Q: What surface does this nanobody cover on its target, a DUF1569 domain-containing protein from Bacteroidota?

Target: MESLFDPKGTQDIIERINKLQPTALSQWGKMTVGQMLEHCQGPLKVAFGEIQIKRGLMGLLFGKMAKKTLVSRRPFDHNLPTTKEFIVKHEPEFEKAKAELINSIARFSKGPSTIKNLKHPFFGHMTEKEWDTAQWKHLDHHLRQFGV

Starting binder: EVQLLESGGGLVQAGDSLRLSCAASGRTSTRLAMGWFRQAPGKEREFVAAINWIDGGTYYADSVKGRFTISRDNAKNTVYLQMNSLKPEDTAIYYCAAFVETVGFGTPDDNGFHYWGQGTQVTVSS

A: It covers helices and adjoining loops, including a greasy stretch around the target's Phe62 and a region around His120 and Trp131. Numbering is sequential along each chain, without an antibody scheme. All structures and binding effects here are predictions; no binder has been made or tested.

Q: Do the CDR3 mutations F99L and T102P together reduce affinity?

A: No, predicted affinity seems steady, and the starting design remains the running best. Phe99 touches the target's Phe62, Ala66 and Phe122, while leucine keeps only Phe62. Position 102 trades the target's Pro81 for Ala66, Leu70 and Phe123, and the binder's Val103 loses two backbone hydrogen bonds. Gains and losses may cancel.

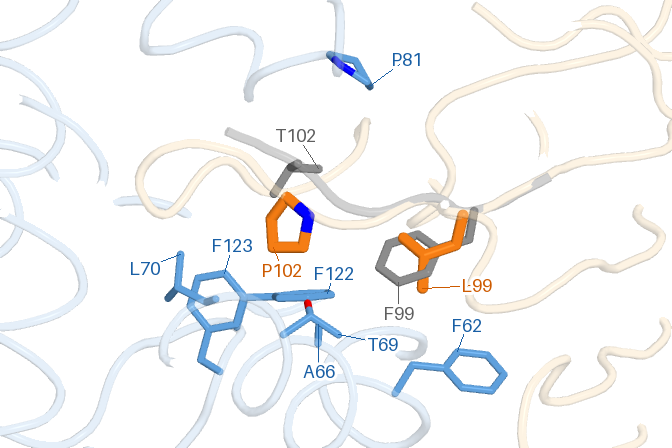
F99L and T102P near Phe62, Pro81 and Phe123, with old side chains gray, new ones orange and target residues blue. The close-ups each come from a single predicted structure, whose polar contacts are dashed; the discussion ignores those that don't recur across predictions.

Q: If F99N were the only difference from the running best, would binding remain the same?

A: No, it is predicted to decrease, and the variant cannot be placed reliably. Polar asparagine is probably a poor partner for the target's Phe62, Ala66 and Phe122.

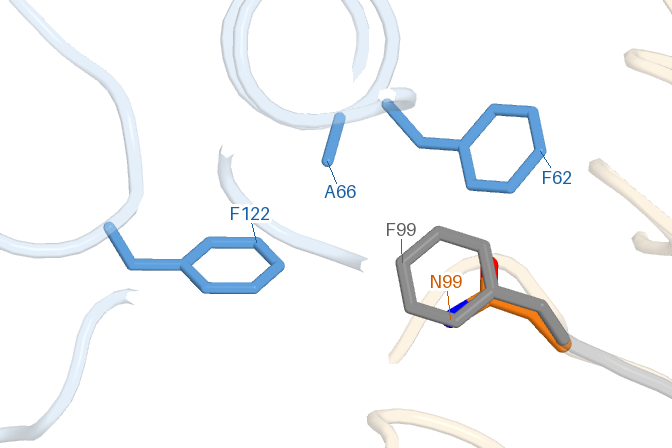
F99N laid onto the earlier pose, beside the target's Phe62, Ala66 and Phe122.

Q: Is A33W, in CDR1, harmful or helpful to the complex?

A: Harmful, by prediction. Ala33 lies against the target's Phe62, and tryptophan leaves the binding arrangement uncertain, perhaps because its rings do not fit.

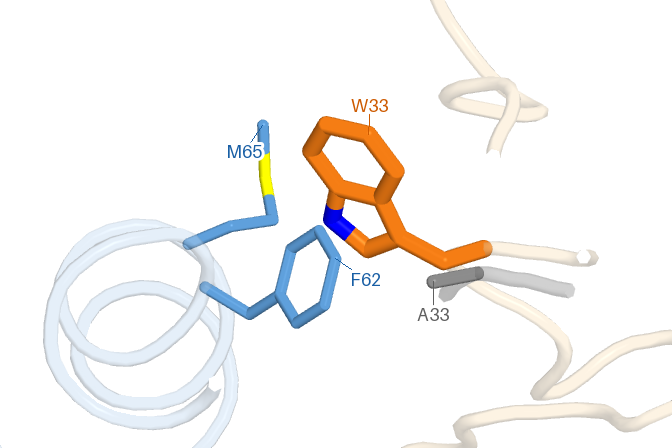
A33W beside the target's Phe62 and Met65.

Q: Does pairing F99L with V103I, also in CDR3, reduce affinity?

A: No, predicted affinity increases, making this the running best. Leu99 again touches only the target's Phe62. The longer Ile103 keeps the target's Phe76, Leu80 and His141, swaps His142 for His138, and lacks valine's backbone hydrogen bonds to Pro81 and Thr82. It may fill the hollow better, though neither mutation is isolated.

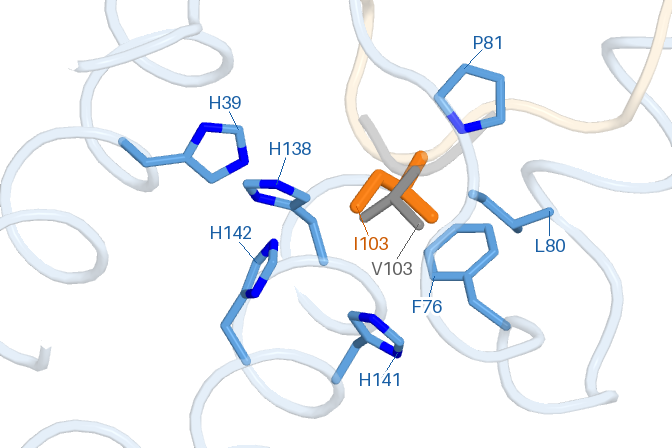
V103I among the target's Phe76, Leu80, His138 and His141.

Q: With T30H in CDR1 and P108F in CDR3, would binding remain the same?

A: No, it is expected to decrease. Thr30 rests on the target's Asp77 and Leu80, and Pro108 on Phe122. The variant has no dependable pose; either larger side chain could crowd its site.

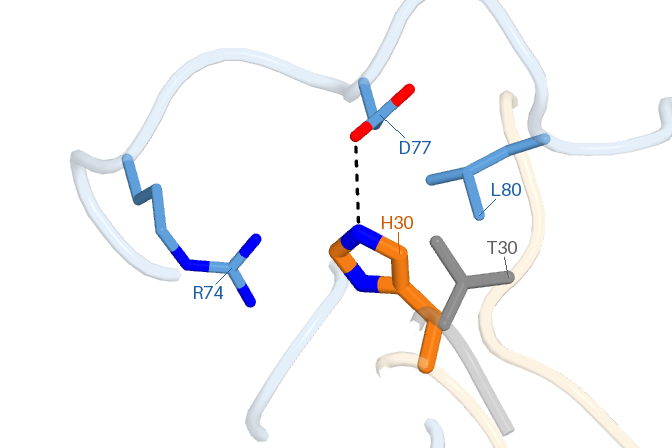
T30H near the target's Arg74, Asp77 and Leu80.

Q: Is I51M, in CDR2, harmful or helpful?

A: Neither; it is predicted to be roughly neutral and is not kept. Ile51 has no consistent contact, and methionine only grazes the target's Phe62, so the interface probably changes little.

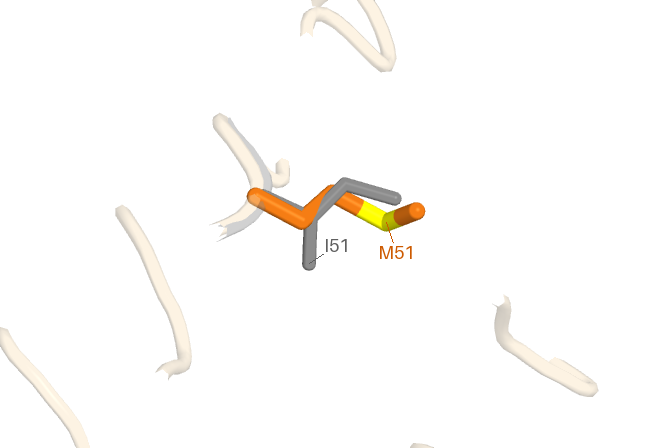
I51M, with no target residue close enough to draw.

Q: Do Y59N in CDR2 and L99V reduce affinity?

A: Yes, predicted affinity falls sharply, and no clear pose emerges. Tyr59 covers the target's Leu61 and Phe62, and Leu99 also meets Phe62. Shortening both may uncover this greasy patch, but their shares cannot be separated.

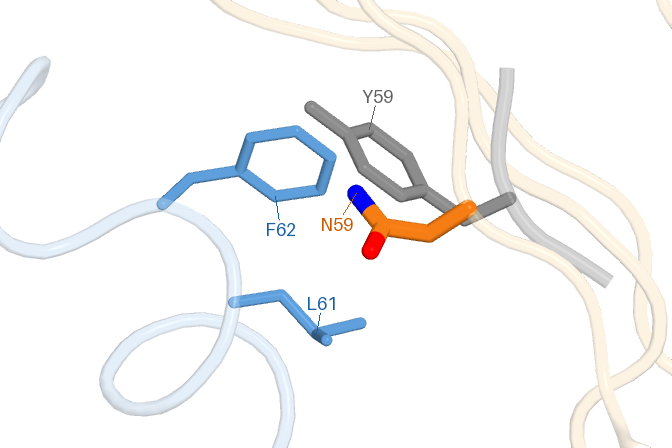
Y59N beside the target's Leu61 and Phe62.

Q: If T30M were the only difference, would binding remain the same?

A: No, modelled binding weakens. Methionine keeps the target's Leu80 but loses Asp77. Compact, polar threonine may better suit this partly charged spot.

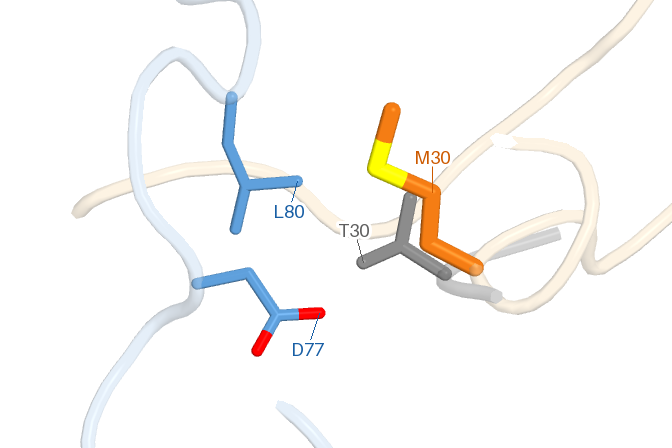
T30M beside the target's Asp77 and Leu80.

Q: Is A33V harmful or helpful?

A: It is predicted to be harmful. Alanine's contact with the target's Phe62 gives way to an uncertain pose. Since valine and tryptophan both fare worse, there may be room for little more than a methyl group.

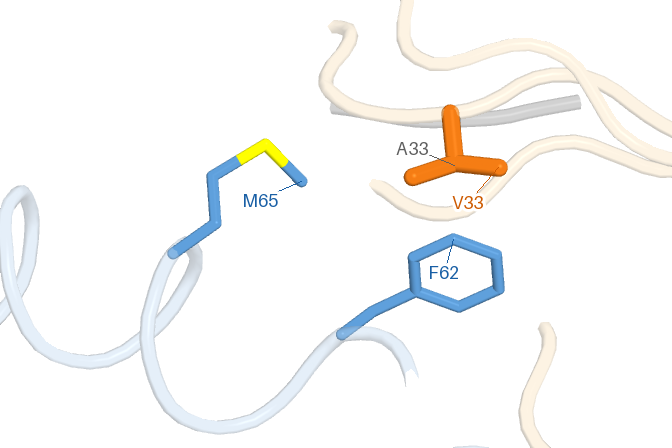
A33V near the target's Phe62 and Met65.

Q: Does R27L, in CDR1, reduce affinity?

A: Yes, computed affinity decreases, and the pose is unresolved. Arg27 only brushes the target's His78 and Asn79 in the running best, so contacts explain little. Leucine may be ill-suited to these polar surroundings.

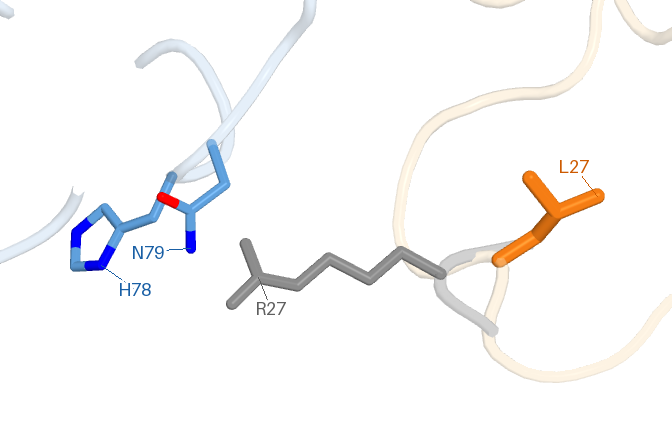
R27L near the target's His78 and Asn79.

Q: With G106P and Y115I, both in CDR3, would binding remain the same?

A: No, it is predicted to drop steeply, with no trustworthy pose. Gly106 skims the target's Thr82, Thr83, Phe86 and Phe123, while Tyr115 leans on Pro81. Proline could distort the loop, or losing the tyrosine ring could be costly.

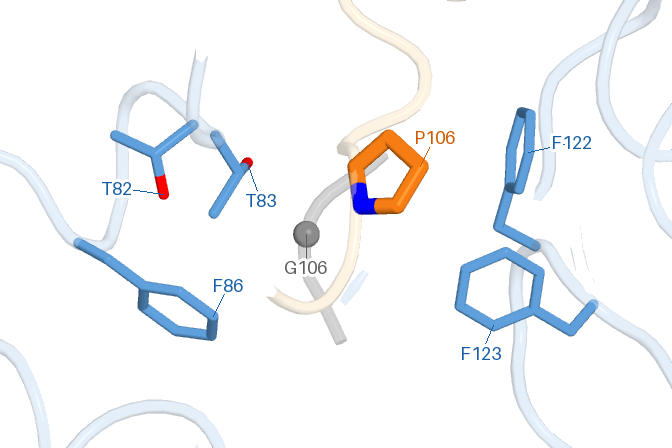
G106P near the target's Thr82, Thr83, Phe86 and Phe123.

Q: Is F105L, in CDR3, harmful or helpful?

A: Very helpful, by prediction, and it becomes the running best. Leucine retains phenylalanine's contacts with the target's Pro43, His120, Met126, Trp131, Ala134 and Gln135, plus the backbone hydrogen bond to His120. It loses Leu70 and Phe123, so added contacts do not explain the gain. A smaller, flexible hydrophobic side chain may sit more comfortably in this pocket.

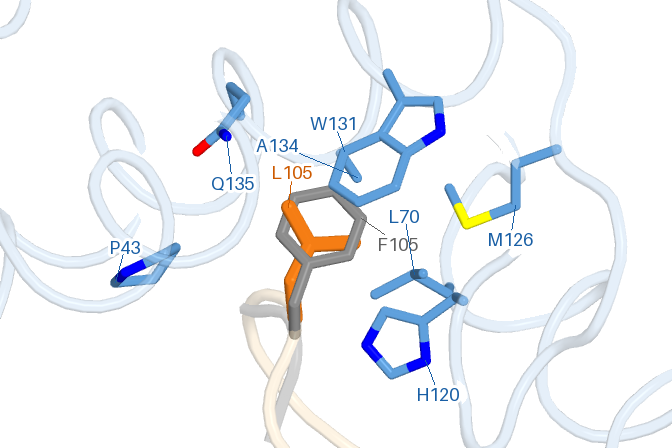
F105L among the target's Pro43, His120, Met126 and Trp131.

Q: Do I103L and F113N, both in CDR3, reduce affinity?

A: Yes, predicted affinity falls greatly. Leu103 loses the target's Leu80 and Thr82, gaining His142 and a backbone hydrogen bond to Pro81. Asn113 gives up phenylalanine's contact with the target's Met58. Packing also shifts elsewhere, with the binder's Leu32 leaving the target's Met65. Either mutation could be responsible.

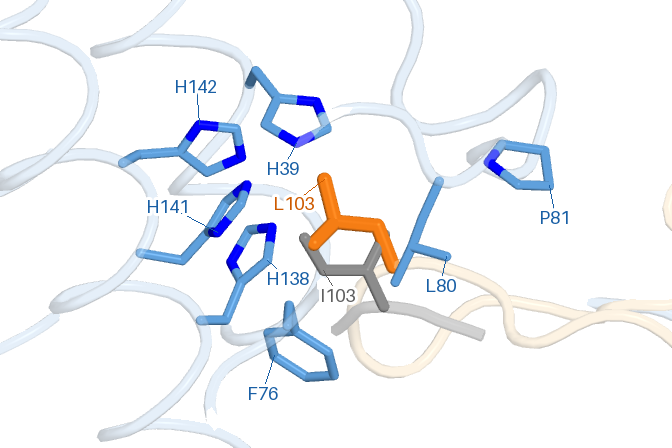
I103L among the target's Phe76, Leu80, Pro81 and His142.

Q: With I103S and L105G, would binding remain the same?

A: No, a large decrease is predicted. Ile103 and Leu105 fill the target's hollows by Phe76 and Trp131, whereas serine and glycine make no lasting contact, and the binder sits differently. Together, the two hydrophobic side chains probably anchor the loop.

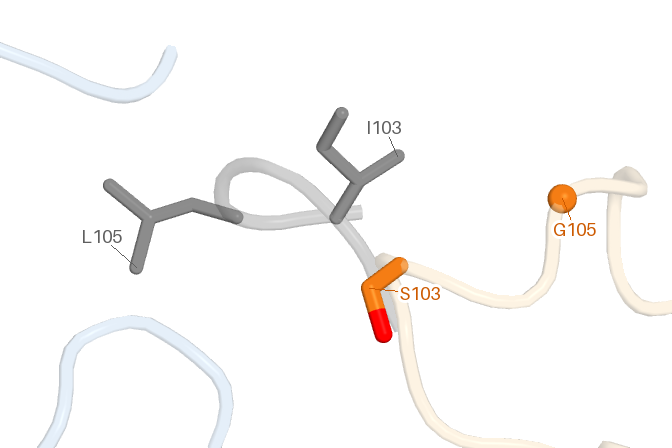
L105G and I103S, with the old binder laid onto the new pose and no target residue close enough to draw.

Q: Is combining I103V with P108A harmful or helpful?

A: Very harmful, according to the prediction. Val103 loses the target's Thr82 and His141, though it regains the hydrogen bond to Pro81. Ala108 leaves the target's Phe122 and only grazes Thr83. Reduced packing at either site, or losing proline's stiffness, may contribute.

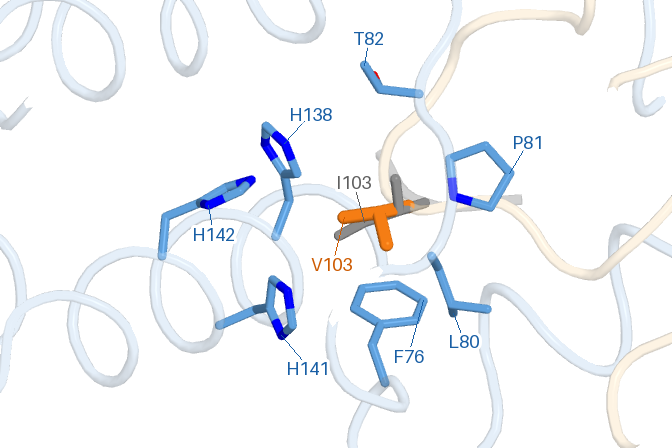
I103V near the target's Phe76, Leu80, Thr82 and His141.

Q: Do T102V and N111D, both in CDR3, reduce affinity?

A: No, predicted affinity increases, and both are kept. Position 102 still meets the target's Phe123, and position 111 still hardly touches Met58. The binder's Leu105 gains the target's Phe123 and its Thr107 hydrogen-bonds to Glu85, while its Ile103 loses Thr82. Replacing threonine's hydroxyl with a methyl may suit the neighbouring aromatic ring, but the credit cannot be divided.

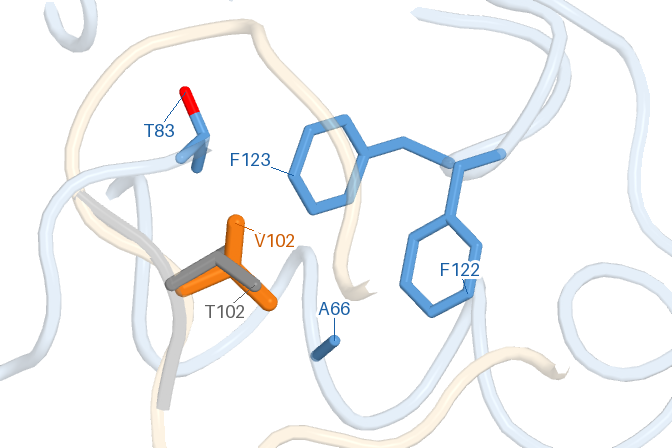
T102V near the target's Ala66, Thr83, Phe122 and Phe123.

Q: Which design is best overall?

A: The one carrying F99L, T102V, V103I, F105L and N111D. It is predicted to bind far better than the start, with a confidently modelled interface.

Final binder: EVQLLESGGGLVQAGDSLRLSCAASGRTSTRLAMGWFRQAPGKEREFVAAINWIDGGTYYADSVKGRFTISRDNAKNTVYLQMNSLKPEDTAIYYCAALVEVIGLGTPDDDGFHYWGQGTQVTVSS

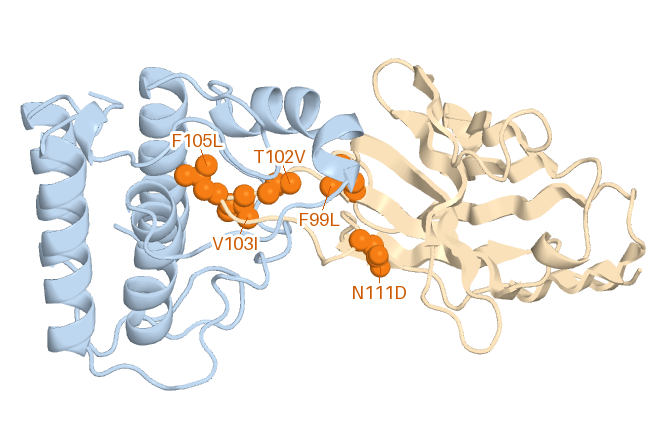
The final complex, with target pale blue, binder pale orange and side chains that differ from the start as orange spheres.

Q: What does this target want from a binder?

A: The predictions favor well-fitted hydrophobic side chains in CDR3. The clearest preference is leucine at binder position 105, in the target's pocket by Trp131. The best design also sets Ile103 against the target's Phe76 and Leu80, and Val102 against Phe123, though their evidence comes from paired mutations.

Around the target's Phe62, the predictions favor small Ala33, a sizeable nonpolar residue at 99 and retaining Tyr59. At the polar edge they favor Thr30 and Arg27; in the final model, Arg27 forms a salt bridge with the target's Asp77, as the binder's Asp110 does with Lys84.

They argue against enlarging binder positions 30 or 33, making 99 polar, or stripping 103 and 105 together. Gly106, Pro108, Phe113 and Tyr115 also seem safer left alone, although each changes only alongside another mutation.